User: The target is a HigA family addiction module antidote protein: MQMCDVDIMFIHPGEDLAEHLEELGISHAQFAEVLGVTPYRVSQIMDRRAPVTAEMALRIGRAFGQSAELWMNLQQMYDLEVARATVDVSAIEPLYEPLPDDWEPPMESEEDAKRRDASPVQDLAAIGETTRV
The starting design is a 77-residue minibinder: MEEEERRREEEERARRRLMRELERLMREARERLSPDAREAFEDAFRRLRRFILGDDNPGNLAMIVRHLRLLLRRLAR

Predicted starting complex, target first:
């Protein structure tokens, strides 16, 4: 099925979780006990059958010293990639004209310019040349 | 006191190793991936980089490195 092939291309957060548990030598049931949830809930995420919800992101983040926002971001990235590959929106007529690529809000703040310069890019610059605003 | 200082030094070394691994992954992606796959990898990095400096979340960097390693393996097929 075409959706299954697309799912395999993108990393579901359950795969990230599975790698981490394998490194720790912890079973699904042991991890479920740590989180205070059923083993079923853990297994559903790891089998790519359920998303990481905000509640689960908080629990997992607490357990691993990671932000819940990082886990939600991983889920969002997966969901949008799958949706872009499987959902046809061509029949939807835009209600608004798209903005030009070079459009900027009328009031660009000094904070945006400072953020460009103050970004902690020095650790990342050796890895990538891209700076985002 | 000396035990705490040793632990801090070990944590800083671990962080530097993770940053070097991240750098290696970015280089490998640039060198090995097709243009479309490279763009997908770099886009994932751009979406994750803001979490690298989370002060209260010491596990974020290792998680991001792990994720990008998985992604590189998948895209390099």
């Amino acid at each position: 099925m075409q959706m299954c092939d697309v799912d395999i291309m993108f990393i579901h957060p359950g795969e990230d979780l599975a790698e981490h548990l394998e490194e720790l030598g912890i079973s699904h049931a042991q991890f479920a006990e740590v989180l205070g949830v059923t083993p079923y809930r853990v297994s559903q995420i790891m089998d790519r059958r359920a998303p990481v919800t905000a509640e689960m992101a908080l629990r997992i983040g607490r357990a691993f010293g990671q932000s819940a926002e990082l886990w939600m971001n991983l889920q969002q990235m997966y969901d949008l990639e799958v949706a872009r590959a499987t959902v046809d929106v061509s029949a939807i007529e835009p209600l608004y004209e798209p903005l030009p690529d070079d459009w900027e809000p009328p009031m660009e703040s000094e904070e945006d310019a400072k953020r460009r310069d103050a970004s902690p890019v020095q650790d990342l610059a050796a890895i990538g040349e891209t700076t985002r605003v | 006191m000396e035990e705490e200082e040793r632990r801090r030094e070990e944590e800083e070394r671990a962080r530097r190793r993770l940053m070097r691994e991240l750098e290696r992954l970015m280089r490998e992606a640039r060198e090995r991936l097709s243009p479309d796959a490279r763009e997908a990898f770099e886009d994932a990095f751009r979406r994750l980089r803001r979490f690298i400096l989370g002060d209260d979340n010491p596990g974020n960097l290792a998680m991001i490195v792990r994720h990008l390693r998985l992604l590189l393996r998948r895209l390099a097929r």
How does it sit?

Advisor: Its second and third helices, and the loop between them, cover a hydrophobic patch formed by the target's Ile11, Leu70, Trp71, Leu74 and Met77, bordered by acidic residues. All structures and binding changes here are computed, not measured.

User: Binder Ala40 has no steady contact, Arg47 meets target Asn73 and Met77, and Met63 rests against target Asp16, Gln66, Leu70 and Trp71. How would you describe the impact of A40I, R47W and M63D on binding?

Advisor: Strongly negative, the prediction says. Ile40 grazes target Met9, and Trp47 lies against target Gln76, Met77 and Leu80. Asp63 hydrogen-bonds to target His20 and Gln66 but leaves Trp71. A charge in that hydrophobic spot may be costly, though no replacement is isolated.

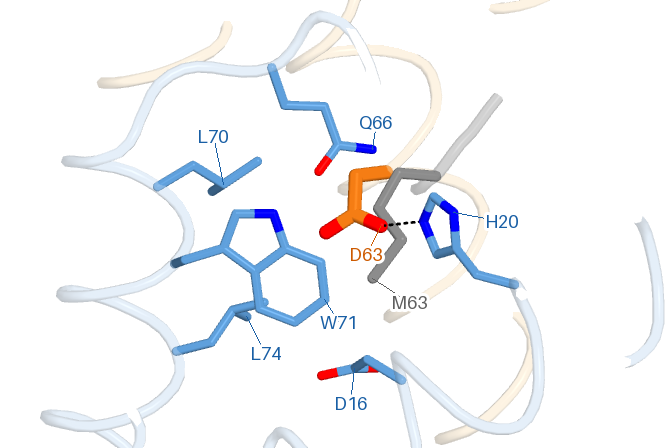
M63D, with the old side chain gray, the new one orange, and target residues including His20, Gln66, Leu70 and Trp71 blue. Each close-up shows one of several predicted models, with close polar atoms joined by dashes; the text follows the consensus of the predictions, so the two can differ.

User: Binder Leu22 brushes target Leu124, while Asn60 hydrogen-bonds to target Ser67 and touches target Leu70. Does the L22I, N60E candidate enhance binding?

Advisor: No, predicted binding is about the same, so the parent stays. Ile22 has no steady contact, and the pose shifts, losing some contacts around the binder's loop. Glu60 keeps the bonds to Ser67's backbone and side chain, which may explain the tolerance.

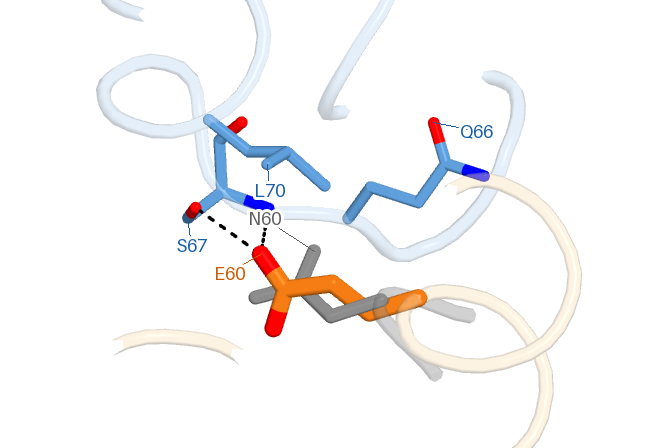
N60E beside target Gln66, Ser67 and Leu70.

User: Binder Arg46 has no steady partner, while Asn57 and Asn60 both hydrogen-bond to target Ser67. Any binding penalty from R46Y, N57T and N60T?

Advisor: Yes, a predicted penalty. In a shifted pose, Tyr46 and Thr57 make no lasting contact, and Thr60 only skims target Gln66 and Leu70. Threonine may be too short to reach Ser67.

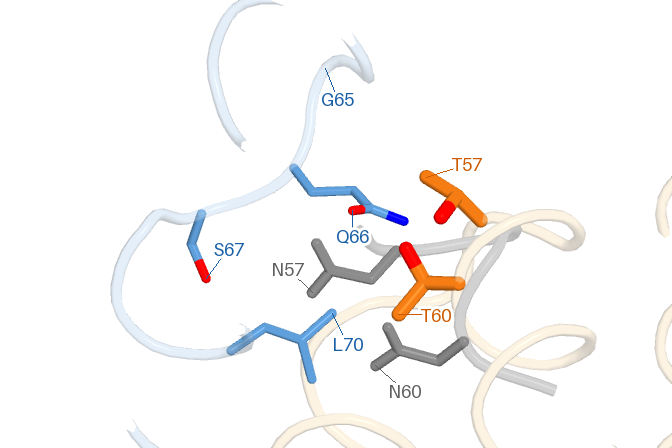
N60T and N57T near target Gly65, Gln66, Ser67 and Leu70.

User: Binder Leu22 and Arg49 graze target Leu124, and Asn57 lies against target Gln66 and Ser67. Identify the impact of L22M, R49K and N57H on binding strength.

Advisor: Predicted binding strength decreases sharply. Met22 and Lys49 settle against target Leu124, and Lys49 bonds to the backbone of target Ala125. But His57 only brushes target Gly65, and the shifted binder loses Phe51's contacts with target Glu69 and Leu70. Peripheral gains apparently cannot offset central losses.

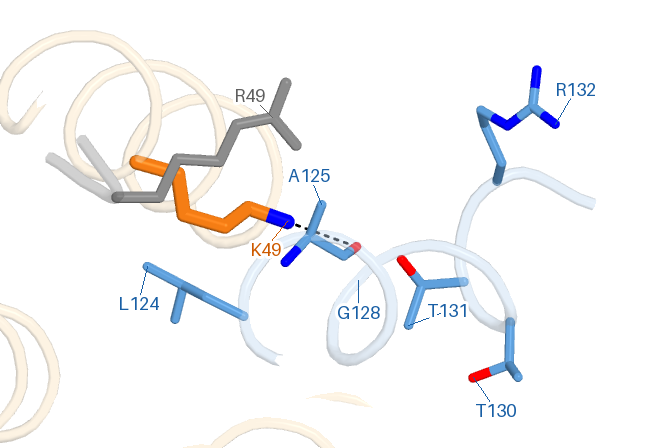
R49K with target residues including Leu124 and Ala125.

User: Binder Glu23 has no steady contact, and binder Leu70 rests on target Ile11 and Glu15. Might the E23R, L70Y candidate bind more poorly?

Advisor: Yes, much poorer binding is expected. Arg23 finds no partner, while Tyr70 touches target Ile11 and Glu19 and hydrogen-bonds to Glu15. These contacts don't explain the drop.

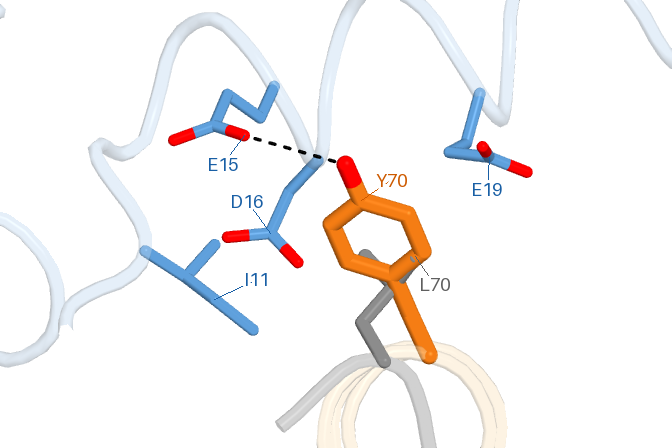
L70Y beside target Ile11, Glu15, Asp16 and Glu19.

User: Binder Phe51 lies against target Glu69, Leu70 and Asn73. How would you describe the impact of F51I, together with E23H at the binder's unengaged Glu23?

Advisor: Negative, by prediction. His23 reaches target Ile127, and Ile51 keeps the same neighbours, but the pose moves and binder Arg47 loses its backbone bond to Asn73. A flat ring may fit here better than a branched chain.

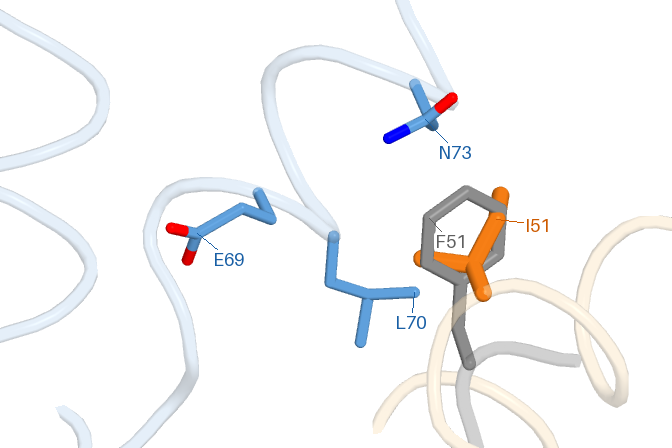
F51I near target Glu69, Leu70 and Asn73, with the old binder laid onto the new pose.

User: Binder Leu48 touches target Leu74 and Met77, Leu53 grazes target Asp123, and Arg66 meets target His20 and salt-bridges to target Glu23. Do L48I, L53T and R66W enhance binding?

Advisor: No, they reduce modelled binding. The pose shifts, Ile48 loses Leu74, and Thr53 skims target Val121. Trp66 lies across target Glu19, His20 and Glu23 but cannot form a salt bridge. Lost hydrophobic contact and lost charge pairing could both contribute.

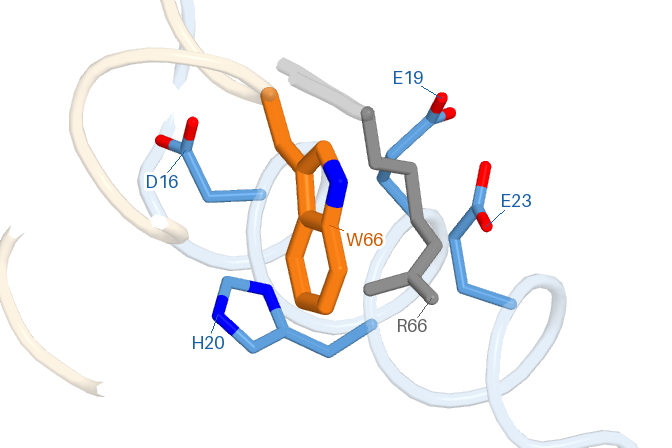
R66W beside target Asp16, Glu19, His20 and Glu23.

User: Binder Leu70 and Leu71 both touch target Ile11, with the former also meeting Glu15. Any binding penalty from L70F and L71V?

Advisor: Yes, a penalty is predicted. Phe70 spreads over target Ile11, Glu15, Asp16 and Glu19, Val71 touches target Met9 and Ile11, and the pose shifts. Both candidates with a ring at binder position 70 fare worse, hinting that this acidic edge suits leucine better, though each carries another replacement.

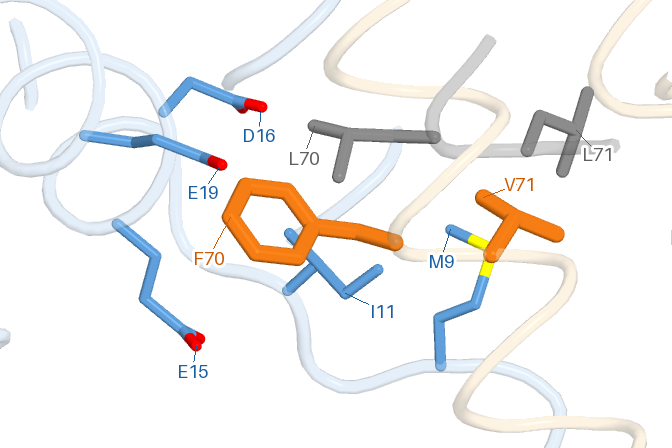
L70F and L71V near target Met9, Ile11, Glu15, Asp16 and Glu19.

User: Binder Met26 has no steady contact, Ile64 touches target Leu70, and Arg74 engages target Met9, Phe10, Ile11 and Glu15. Identify the impact of M26R, I64V and R74K.

Advisor: Predicted binding strength increases, and this candidate becomes the parent. Arg26 has no partner, Val64 only brushes target Leu70, and Lys74 keeps the Phe10 backbone bond and Glu15 salt bridge. In a shifted pose, binder Arg47 pairs with target Glu81, and binder Asn57 bonds to target Gly65's backbone. That reseating may help, but no single replacement can take the credit.

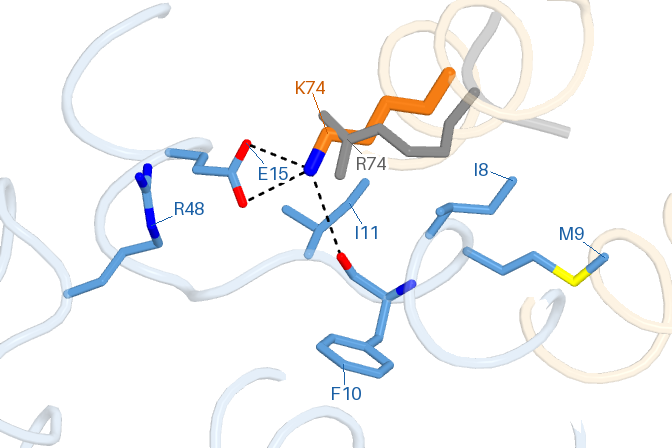
R74K with target residues including Met9, Phe10, Ile11 and Glu15.

User: Binder Arg47 now engages target Asn73, Met77 and Glu81. His67 hydrogen-bonds to target Asp16 between Ile11 and Leu74, and Leu75 touches target Met9. Might R47Y, H67Y and L75W weaken binding?

Advisor: Yes, far poorer binding is expected. The binder cannot be placed reliably, so its new contacts are unknown. Three bulky rings may crowd the interface.

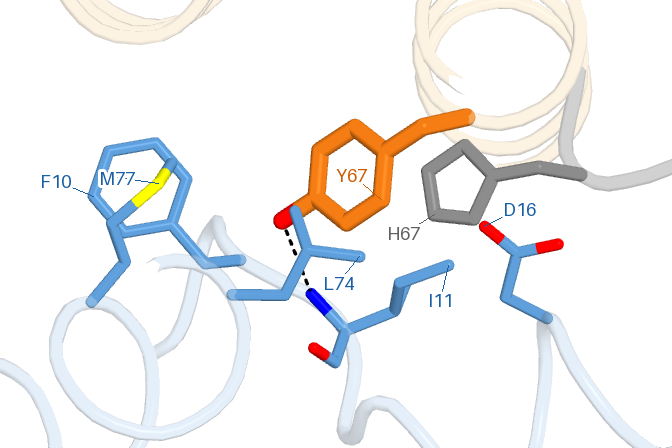
H67Y with target Phe10, Ile11, Asp16, Leu74 and Met77.

User: Binder Arg47 pairs with target Glu81, Phe51 covers target Leu70, and Asn60 bonds to target Ser67. How would you describe the impact of R47D, F51I and N60L?

Advisor: Strongly negative in the prediction, with no dependable arrangement of the complex. Plausibly, Asp47 repels Glu81, and Leu60 forfeits the side-chain hydrogen bonds to Ser67.

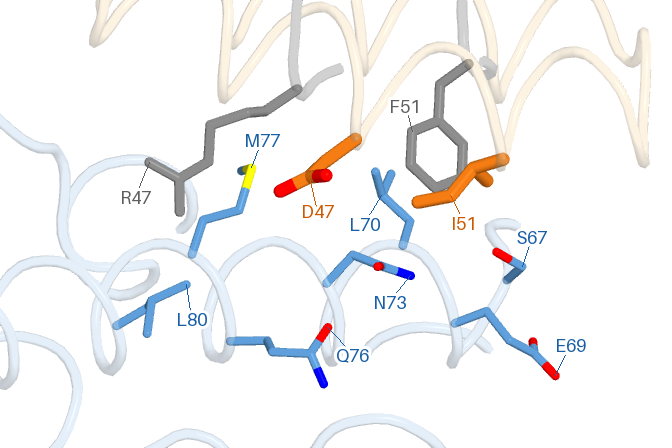
R47D and F51I with target residues including Glu69, Leu70, Asn73 and Met77.

User: Binder Asp43 sits near the like-charged target Glu81, and Gly59 grazes target Gly65 and Gln66. Does the D43R, G59N candidate enhance binding?

Advisor: Yes, it enhances predicted binding and becomes the parent. Arg43 salt-bridges to Glu81, despite lying against the positive target Arg84. Asn59 bonds to Gly65's backbone, while binder Arg47 leaves Glu81 and hydrogen-bonds to target Asn73 and Gln76. Turning repulsion into attraction and adding a hydrogen bond could both help.

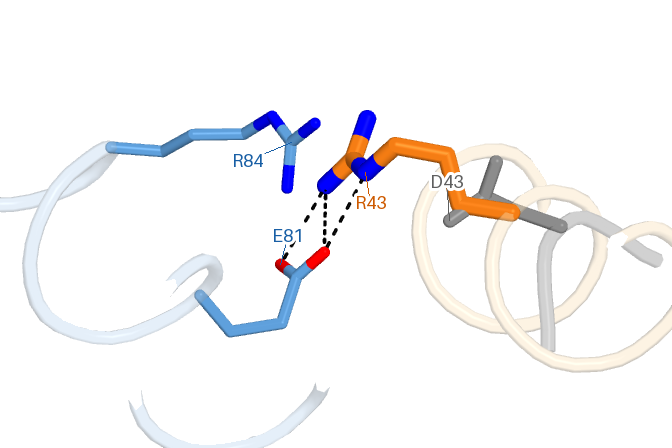
D43R beside target Glu81 and Arg84.

User: Binder Arg47 bonds to target Asn73 and Gln76, Asn59 to target Gly65, and Lys74 to target Asp7, Phe10 and Glu15. Any binding penalty from R47L, N59Q and K74Y?

Advisor: Yes, a large predicted penalty. Leu47 touches target Asn73 and Met77, and Gln59 touches Gly65, both without hydrogen bonds. Tyr74 bonds to target Ile8's backbone but gives up the Glu15 salt bridge. The lost polar links are a likely cause.

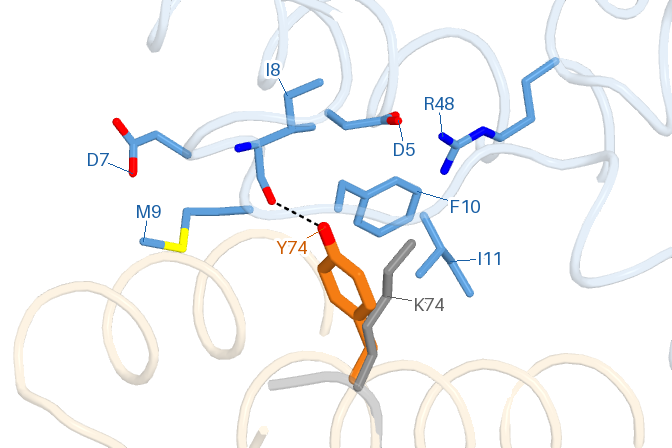
K74Y with target residues including Asp7, Ile8, Phe10 and Ile11.

User: Binder Asn60 bonds to target Ser67, and Met63 nestles among target His20, Gln66, Leu70 and Trp71. Identify the impact of N60D and M63D.

Advisor: Computed binding strength falls steeply, and no trustworthy pose emerges. Burying neighbouring negative charges against a hydrophobic patch is probably costly, since they must shed water.

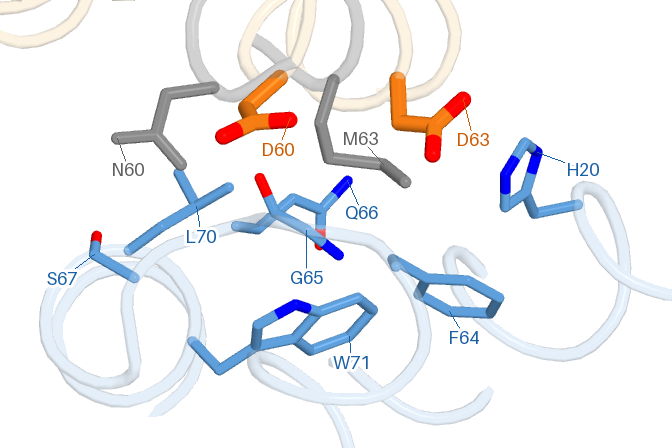
M63D and N60D laid onto the earlier design's pose, near target residues including His20, Ser67, Leu70 and Trp71.

User: Binder Ala37 brushes target Met9, Arg47 bonds to target Asn73 and Gln76, and Lys74 holds the target's Phe10 loop and Glu15. Might the A37G, R47N, K74R candidate bind more poorly?

Advisor: No; predicted binding is similar, and the parent stays. Gly37 has no steady contact, while Asn47 touches target Met77 and makes a backbone hydrogen bond with Asn73. Arg74 bonds to the backbone of target Ile8 and Phe10 and keeps the Glu15 bridge. Either positive residue seems workable at 74, and arginine appears dispensable at 47.

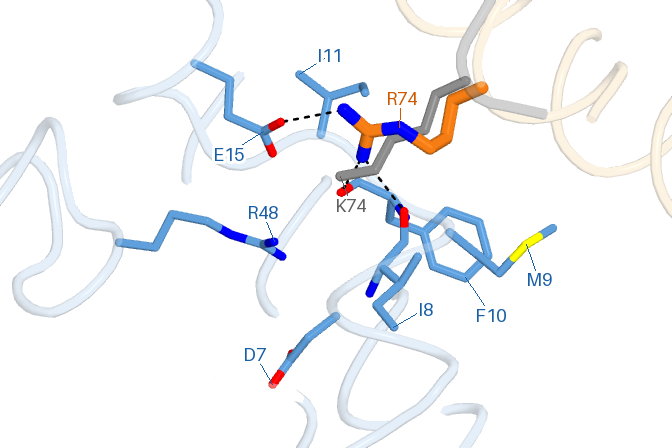
K74R with target residues including Ile8, Phe10, Ile11 and Glu15.

User: Binder Arg47 lies by target Asn73, Gln76 and Met77, and Met63 against target Leu70 and Trp71. How would you describe the impact of R47W and M63D on this parent?

Advisor: Strongly negative, according to the prediction. The binder moves, carrying Trp47 over to target Glu19, His20 and Glu23, and leaving Asp63 beside that same negative Glu23. Binder His67 no longer rests against target Asp16. Losing methionine's hydrophobic fit may unseat the binder, though tryptophan's share cannot be separated.

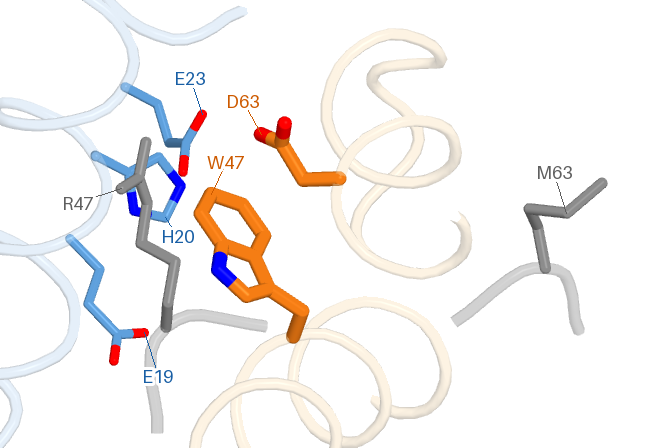
R47W and M63D near target Glu19, His20 and Glu23, with the old binder laid onto the new pose.

User: Which design comes out best?

Advisor: The one carrying M26R, D43R, G59N, I64V and R74K, with a confidently modelled interface and far better predicted binding than the start: MEEEERRREEEERARRRLMRELERLRREARERLSPDAREAFERAFRRLRRFILGDDNPNNLAMVVRHLRLLLRKLAR

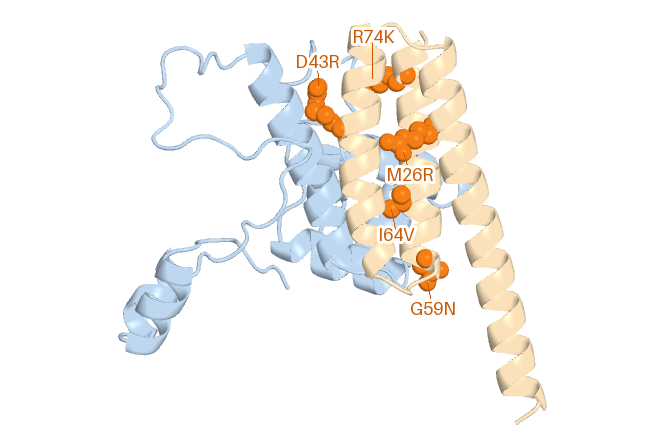
The final complex, with the target pale blue, the binder pale orange, and side chains that differ from the start as orange spheres.

User: What does this target want from a binder?

Advisor: The predictions favor a hydrophobic centre with polar edges, although replacements come in groups, so individual preferences are inferred. Binder Leu48, Phe51 and Met63 cover target Leu70, Trp71, Leu74 and Met77. Binder His67, Leu70 and Leu71 surround target Ile11, with the histidine also bonding to target Asp16.

Around the binder's loop, they favor hydrogen-bonding side chains: asparagines at 57 and 59 for target Gly65, and asparagine or glutamate at 60 for target Ser67. Binder position 47 accepts arginine or asparagine beside target Asn73. Positive side chains at binder positions 43, 66, 73 and 74 pair with target Glu81, Glu23, Glu19 and Glu15, respectively.

In the binder, the predictions disfavor aspartate at 63, aromatic rings at 66, 70 or 74, and aromatic residues, leucine or aspartate at 47. They also disfavor threonine, leucine or aspartate at 60, and trading central contacts for peripheral ones near target Leu124.